Interviewer: The target is a bacterial ArsR family transcriptional regulator: MDAREWKRCELQAEVLKALAHPIRLAIVQHLASGEKCVCEIVEHVGTTQSNISKHLGILKKAGIIRDRKEGLSVYYRLVMPCAVSFFRCVQNILERQTSERSAVLQGASPEVRQTPSQRQWRISP

The starting minibinder is: SEKEARVERLVAEIFRLQKAGKKTTGTEFAEQGLDLIDEVLRIIENDPDADEEDQGFYDVLEDMQEAFEREKEKYVREAARRNQ

Folding the sequences together gives this model.
């Protein structure tokens, strides 16, 4: 991997780290419907005002949201154009995991891609 | 903590001024808000346990400070123009 490719991966990782928090994901999903002021975001997410402001700052520093000032208010908007598609992809992963757990709990064996010799794989005390 | 509770009370008051300012504008709201923002910033800047989340909070408070400063400047300019 050359130095330019490594640097690109580092920058990409920093953006993804900014998304890697439940509150920040909730903020981004809320902003997908349009810009919001801080008080609207606080009402939607339901944690403290200072906590929401901390998370907004992290998202802004990562370039995921941008601010706009109007009167005394600060509004934030989502500037990550693929955010909705990204969340949909993540949701598909979660839905697959839920379906697999339901099949196991109902006593159905996962007939596709069964692991051979699971007793050896999962050593019991 | 007492410090965290004070920060939350100060931030709640800033939000109250922002909400009130949507219906009116005035130098008093801008000056009062700037005083509150300055106090929160002092608390944060003096916190030795600051982390990345606290830096984000600092950045949002600066955005609020800029908004309040712009509104104060508008009123100063308008008052100067009317007195000419």
């Amino acid at each position: 991997m050359d130095a330019r490719e490594w640097k690109r991966c580092e920058l990409q990782a920093e953006v993804l780290k900014a998304l890697a928090h439940p509150i920040r994901l909730a903020i981004v999903q809320h902003l997908a419907s349009g810009e919001k002021c801080v008080c609207e975001i606080v009402e939607h997410v339901g944690t403290t005002q200072s906590n929401i402001s901390k998370h907004l700052g992290i998202l802004k520093k990562a370039g995921i949201i941008r601010d706009r000032k109007e009167g005394l208010s600060v509004y934030y908007r989502l500037v990550m154009p693929c955010a909705v598609s990204f969340f949909r992809c993540v949701q598909n992963i979660l839905e697959r995991q839920t379906s697999e757990r339901s099949a196991v709990l109902q006593g159905a064996s996962p007939e596709v891609r069964q692991t051979p010799s699971q007793r050896q794989w999962r050593i019991s005390p | 903590s007492e410090k965290e509770a004070r920060v939350e009370r100060l931030v709640a008051e800033i939000f109250r001024l922002q909400k009130a300012g949507k219906k009116t504008t005035g130098t008093e709201f801008a000056e009062q808000g700037l005083d509150l923002i300055d106090e929160v910033l002092r608390i944060i800047e003096n916190d030795p346990d600051a982390d990345e989340e606290d830096q984000g909070f600092y950045d949002v408070l600066e955005d609020m400070q800029e908004a309040f400063e712009r509104e104060k400047e508008k009123y100063v300019r308008e008052a100067a123009r009317r007195n000419q």

All structures and binding outcomes here are predictions, not measurements.

What does the binder swap p.Ala30Ile do?

Designer: It is predicted to boost binding and becomes the incumbent. Both residues only graze target Leu72 from helix 2. Elsewhere, binder Val11 gains packing against target Ser50, while binder Glu8 loses that packing and its hydrogen bonds to the target backbone. These shifts don't clearly explain the gain.

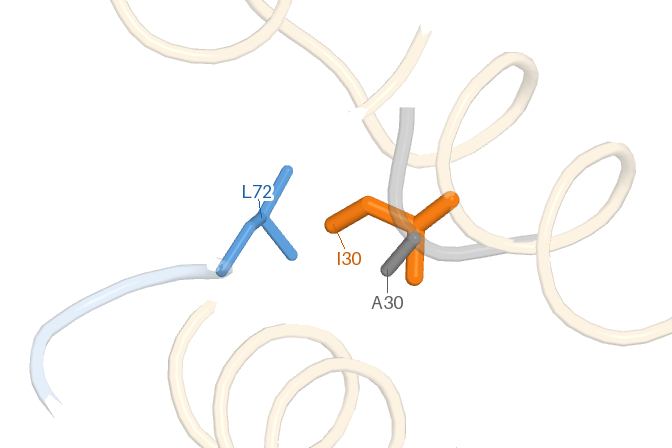
The swap p.Ala30Ile beside target Leu72, with the old side chain gray, the new one orange and target residues blue. Each close-up shows one of several predicted models, with close polar atoms joined by dashes; the discussion ignores those that don't recur across predictions.

Interviewer: What about p.Val11Gln in helix 1?

Designer: A large predicted loss. Valine rests against target Gln49 and Ser50, whereas the glutamine design cannot be placed reliably. A longer, polar side chain may fit this spot poorly.

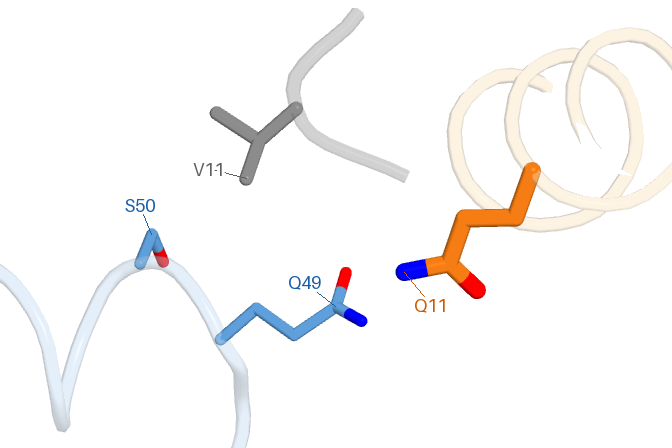
The swap p.Val11Gln, laid onto the earlier design's pose, with target Gln49 and Ser50.

Interviewer: And p.Asp63Phe in helix 3?

Designer: That is predicted to diminish binding sharply. Aspartate forms salt bridges with target Lys60 and Lys69 and a hydrogen bond with target Tyr76. Phenylalanine gives these up and lies against target Asp67, Arg68, Lys69 and Val74, a mostly charged patch that may accommodate a bulky ring badly.

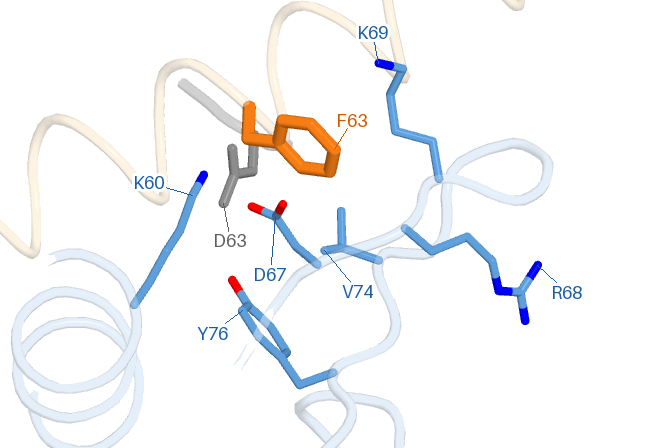
The swap p.Asp63Phe among target Lys60, Asp67, Arg68, Lys69, Val74 and Tyr76.

Interviewer: How does p.Met64Gln fare, one position along?

Designer: It is predicted to be helpful and joins Ile30 in the incumbent. Methionine only brushes target Val74, but glutamine's amide hydrogen-bonds to the backbone of target Leu72. Binder Lys22 also reaches target Leu72 and Ser73, though some packing elsewhere disappears. Better anchoring of this target loop may explain the gain.

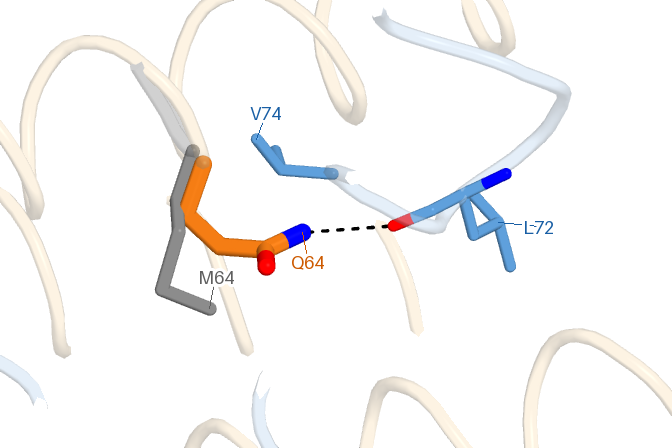
The swap p.Met64Gln with target Leu72 and Val74.

Interviewer: What happens with p.Glu8Asp in helix 1?

Designer: It is predicted to be harmless, without displacing the incumbent. The shorter acid exchanges a hydrogen bond and packing with target Thr48 for a hydrogen bond to target Ser50, apparently an even trade.

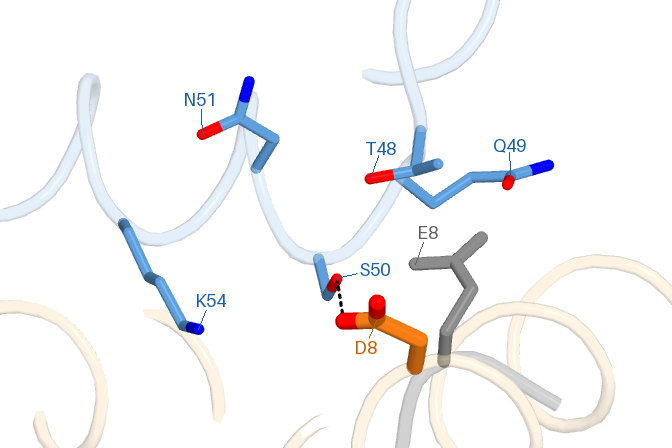
The swap p.Glu8Asp near target Thr48, Gln49 and Ser50.

Interviewer: And p.Asp63Gly?

Designer: No real change is predicted, so aspartate stays. Glycine loses the salt bridges and hydrogen bond, hardly reaching target Lys69 and Val74. Those bonds therefore seem dispensable, perhaps because repulsion from target Asp67 offsets them. Phenylalanine's problem is more likely its bulk.

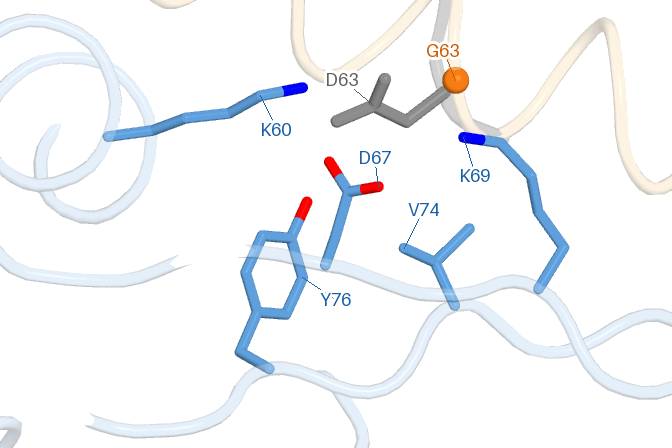
The swap p.Asp63Gly with target Lys60, Asp67, Lys69, Val74 and Tyr76.

Interviewer: What does p.Glu53Tyr do in helix 3?

Designer: It is predicted to be harmful. Glutamate leans on target Ile58. Tyrosine keeps that contact, adds target Lys54 and His55, and hydrogen-bonds to target Arg24. The richer contacts leave the loss unexplained.

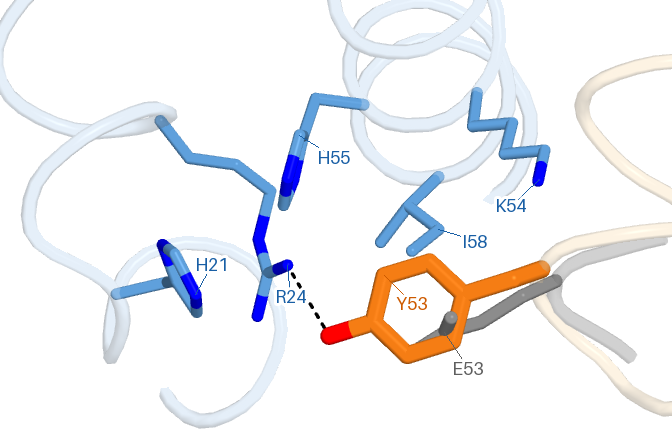
The swap p.Glu53Tyr near target Arg24, Lys54, His55 and Ile58.

Interviewer: Further along that helix, p.Glu66Trp?

Designer: Predicted binding holds steady, and the swap is not kept. Tryptophan still lies against target Lys69 but cannot form glutamate's salt bridge. A broad ring along the lysine's hydrocarbon stem may compensate.

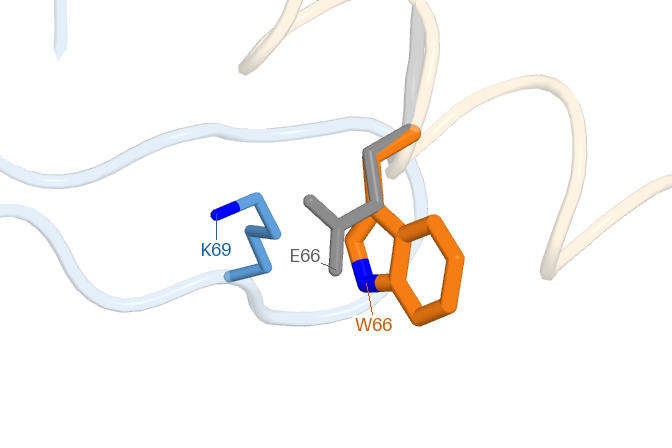
The swap p.Glu66Trp beside target Lys69.

Interviewer: How about p.Val60Leu, also in helix 3?

Designer: The predicted loss is large. Valine sits against Ser53 and Leu56 in a target helix, and leucine additionally reaches target Tyr76. However, binder Lys22 and Asp63 lose some packing. Leucine branches farther from the backbone, so its shape may unsettle the fit.

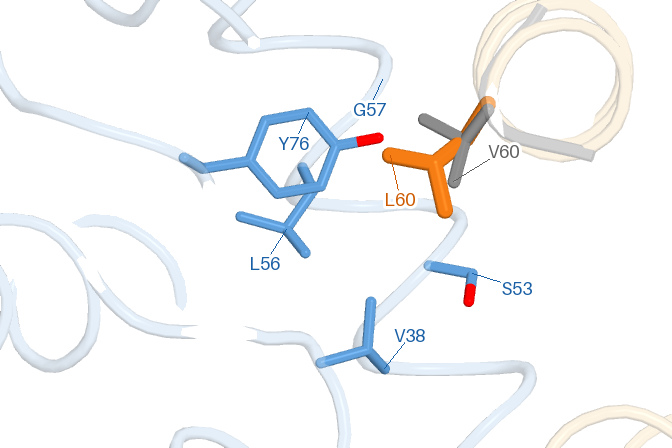
The swap p.Val60Leu facing target Ser53, Leu56 and Tyr76.

Interviewer: What about p.Phe57Leu together with p.Val60Ile?

Designer: The pair is predicted to boost binding, and both enter the incumbent. Binder Leu57 keeps phenylalanine's contact with target Lys54 but lets go of target Ser50 and Ser53. Binder Ile60 retains valine's contacts and adds target Gly57 and Tyr76. Isoleucine extends valine while preserving its branch near the backbone, which may suit this surface, but neither swap can be credited alone.

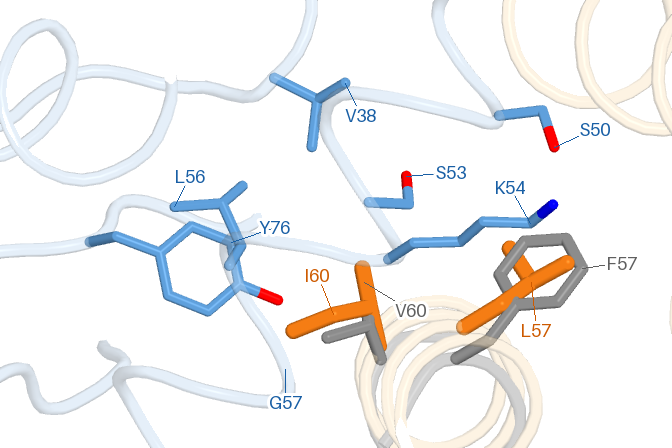
The swaps p.Phe57Leu and p.Val60Ile with target Ser50, Ser53, Lys54, Leu56, Gly57 and Tyr76.

Interviewer: Back in helix 1, what does p.Phe15Arg do?

Designer: It is predicted to be very harmful. Phenylalanine covers target Val38, Cys39 and Gln49, while the arginine design has no dependable docked arrangement. A flexible, charged side chain is probably a poor substitute on this partly hydrophobic patch.

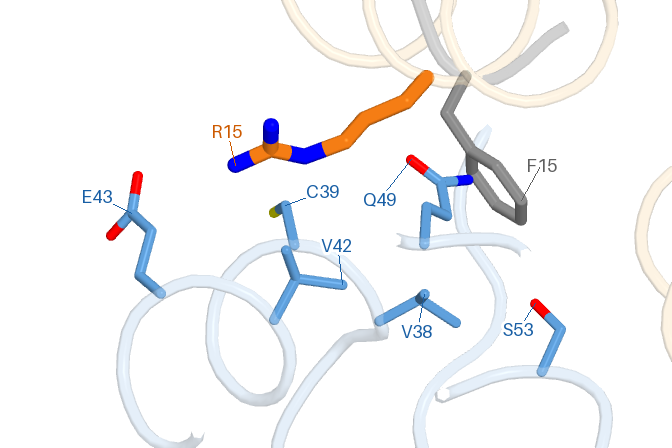
The swap p.Phe15Arg near target Val38, Cys39 and Gln49.

Interviewer: And p.Gly56Asn with p.Ile60Tyr in helix 3?

Designer: Together they are predicted to diminish binding greatly, and no trustworthy pose emerges. In the incumbent, binder Gly56 skims the target helix around Gly57, and binder Ile60 presses against it. Larger residues may crowd this close approach, though either swap could be responsible.

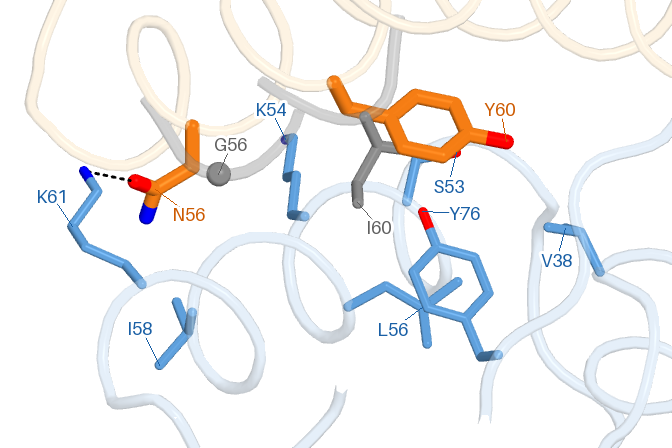
The swaps p.Gly56Asn and p.Ile60Tyr with target Ser53, Lys54, Leu56, Ile58 and Tyr76.

Interviewer: What comes of p.Glu71Tyr, later in that helix?

Designer: It is predicted to be neutral, so the incumbent stands. Both side chains rest on the target loop at Gly71 and Leu72, suggesting that this contact doesn't need a negative charge.

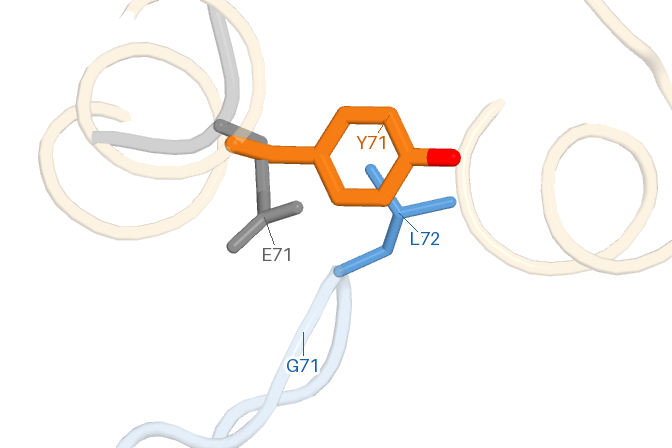
The swap p.Glu71Tyr beside target Gly71 and Leu72.

Interviewer: How does p.Asp63Tyr compare with the incumbent?

Designer: It brings a predicted loss. Like phenylalanine, tyrosine abandons aspartate's polar bonds and lies across target Asp67, Arg68, Lys69 and Val74. With either ring, binder Arg70 ends up near the similarly charged target Lys69. Since glycine is tolerated, aromatic bulk again seems the likelier cause.

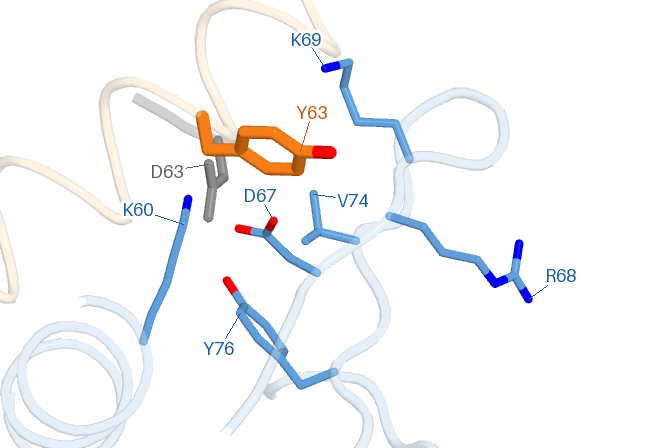
The swap p.Asp63Tyr among target Lys60, Asp67, Arg68, Lys69, Val74 and Tyr76.

Interviewer: And p.Glu53Phe?

Designer: This one is predicted to be harmless, but isn't carried forward. Glutamate now touches target Lys54, and phenylalanine adds target His55 and Ile58 without evident benefit. Tyrosine's hydroxyl might account for its poorer showing, though the two designs build on different incumbents.

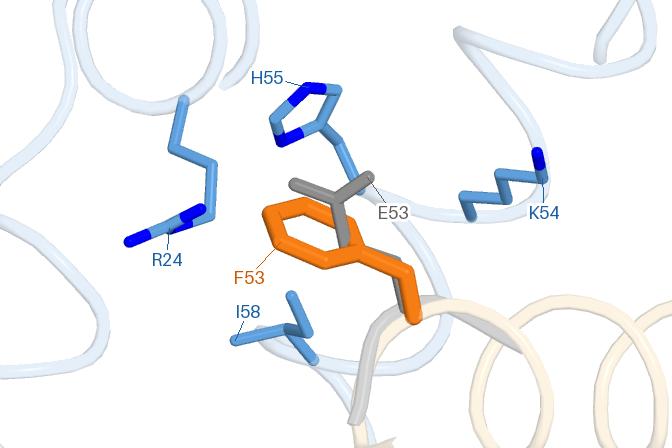
The swap p.Glu53Phe near target Arg24, Lys54, His55 and Ile58.

Interviewer: What about p.Ala12Leu in helix 1?

Designer: Neither a gain nor a loss is predicted, and alanine stays. Both residues make only glancing contact with target Gln49, so the extra hydrophobic surface seems to go unused.

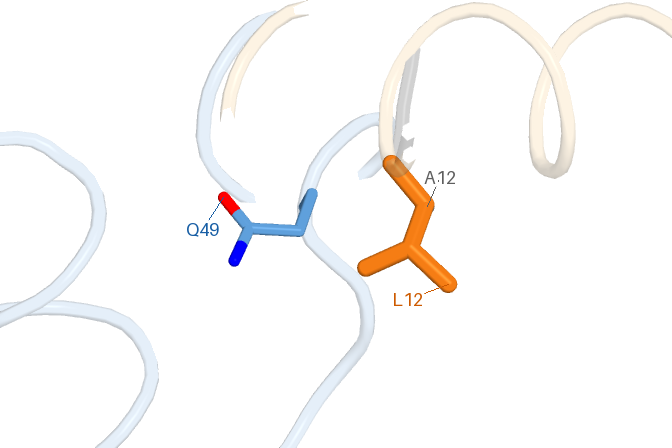
The swap p.Ala12Leu beside target Gln49.

Interviewer: What does the charge reversal p.Arg70Glu do in helix 3?

Designer: It leaves predicted binding about the same and isn't kept. An acid could attract target Lys69, but either residue scarcely reaches it. Meanwhile, binder Asp63 loses its salt bridge to that lysine.

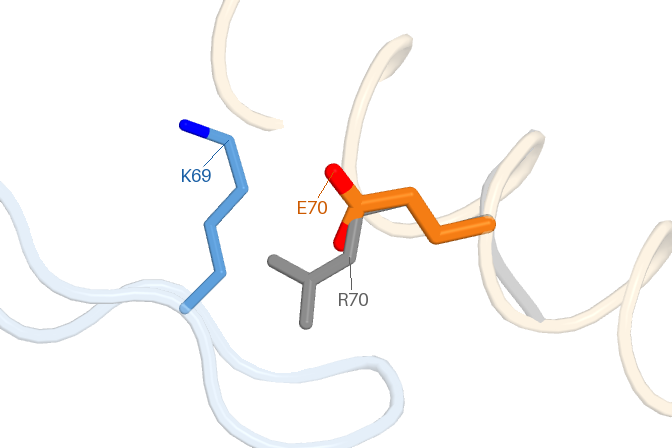
The swap p.Arg70Glu beside target Lys69.

Interviewer: And p.Ala67Val combined with p.Arg70Glu?

Designer: The combination is predicted to be harmless, and the incumbent remains. Valine keeps alanine's packing against target Lys69 and Leu72 and adds target Val74, while binder Glu70 finds no lasting partner. As p.Arg70Glu alone is neutral too, valine appears simply to be tolerated.

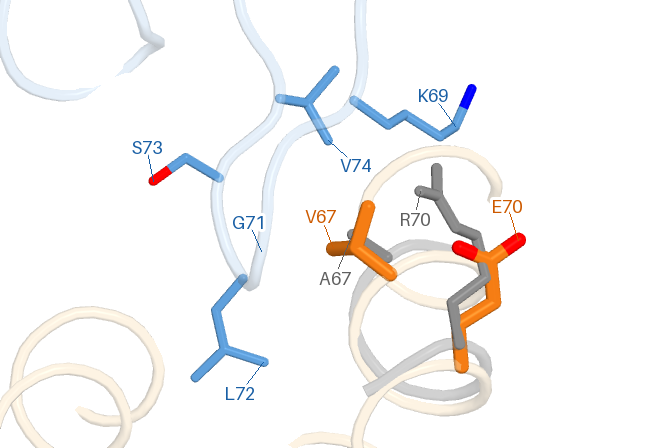
The swaps p.Ala67Val and p.Arg70Glu with target Lys69, Leu72 and Val74.

Interviewer: How does p.Gly56Leu fare?

Designer: It is predicted to diminish binding. Where glycine only skims the surface, leucine presses on target Gly57 and Ile58. Binder Glu52 trades packing against target Ile58 for a salt bridge with target Lys61, and binder Gln18 loses its hydrogen bond to the backbone of target Leu72. The added bulk may nudge the binder out of position.

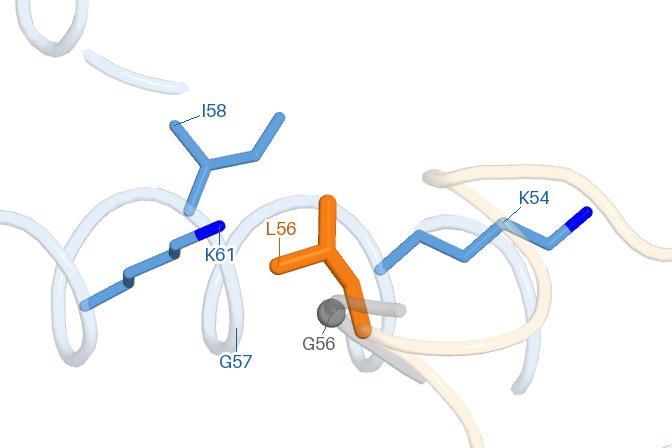
The swap p.Gly56Leu facing target Lys54, Gly57, Ile58 and Lys61.

Interviewer: Which design is best overall?

Designer: The one carrying p.Ala30Ile, p.Phe57Leu, p.Val60Ile and p.Met64Gln, a large predicted gain over the start, with a confidently modelled interface. Its sequence is: SEKEARVERLVAEIFRLQKAGKKTTGTEFIEQGLDLIDEVLRIIENDPDADEEDQGLYDILEDQQEAFEREKEKYVREAARRNQ

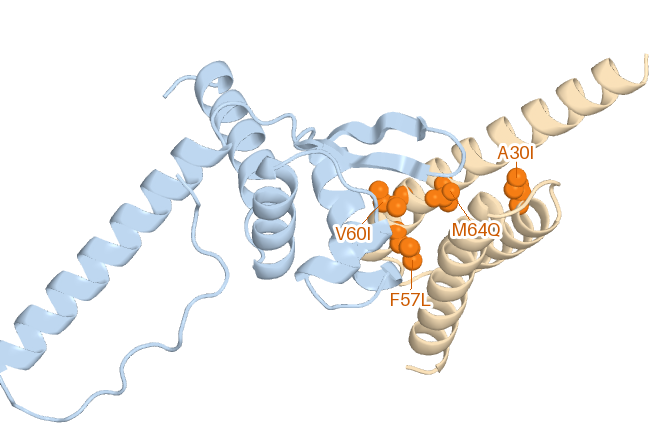
The final complex, with the target pale blue, the binder pale orange and side chains that differ from the start as orange spheres.

Interviewer: What does this target want from a binder?

Designer: The predictions favor well-fitted hydrophobic side chains at the main contacts. In helix 1, binder Val11 meets target Gln49 and Ser50, and binder Phe15 covers target Val38 and Cys39. In helix 3, binder Leu57 and Ile60, favored as a pair, lie along the target helix from Ser53 to Gly57, with a tiny glycine at binder position 56.

Around target Leu72, they favor hydrogen bonds to the backbone from binder Gln64 and perhaps Gln18, surrounded by packing from binder Ile30, Ala67 and Phe68. The acids at binder positions 8, 63, 66 and 71 each accept at least one replacement, so a modelled salt bridge or hydrogen bond need not be essential.

The predictions argue against glutamine at binder position 11, arginine at 15, tyrosine at 53, leucine at 56 or 60, and aromatic rings at 63. Several of those swaps add contacts, so fit appears to matter more than how much of the target a side chain touches.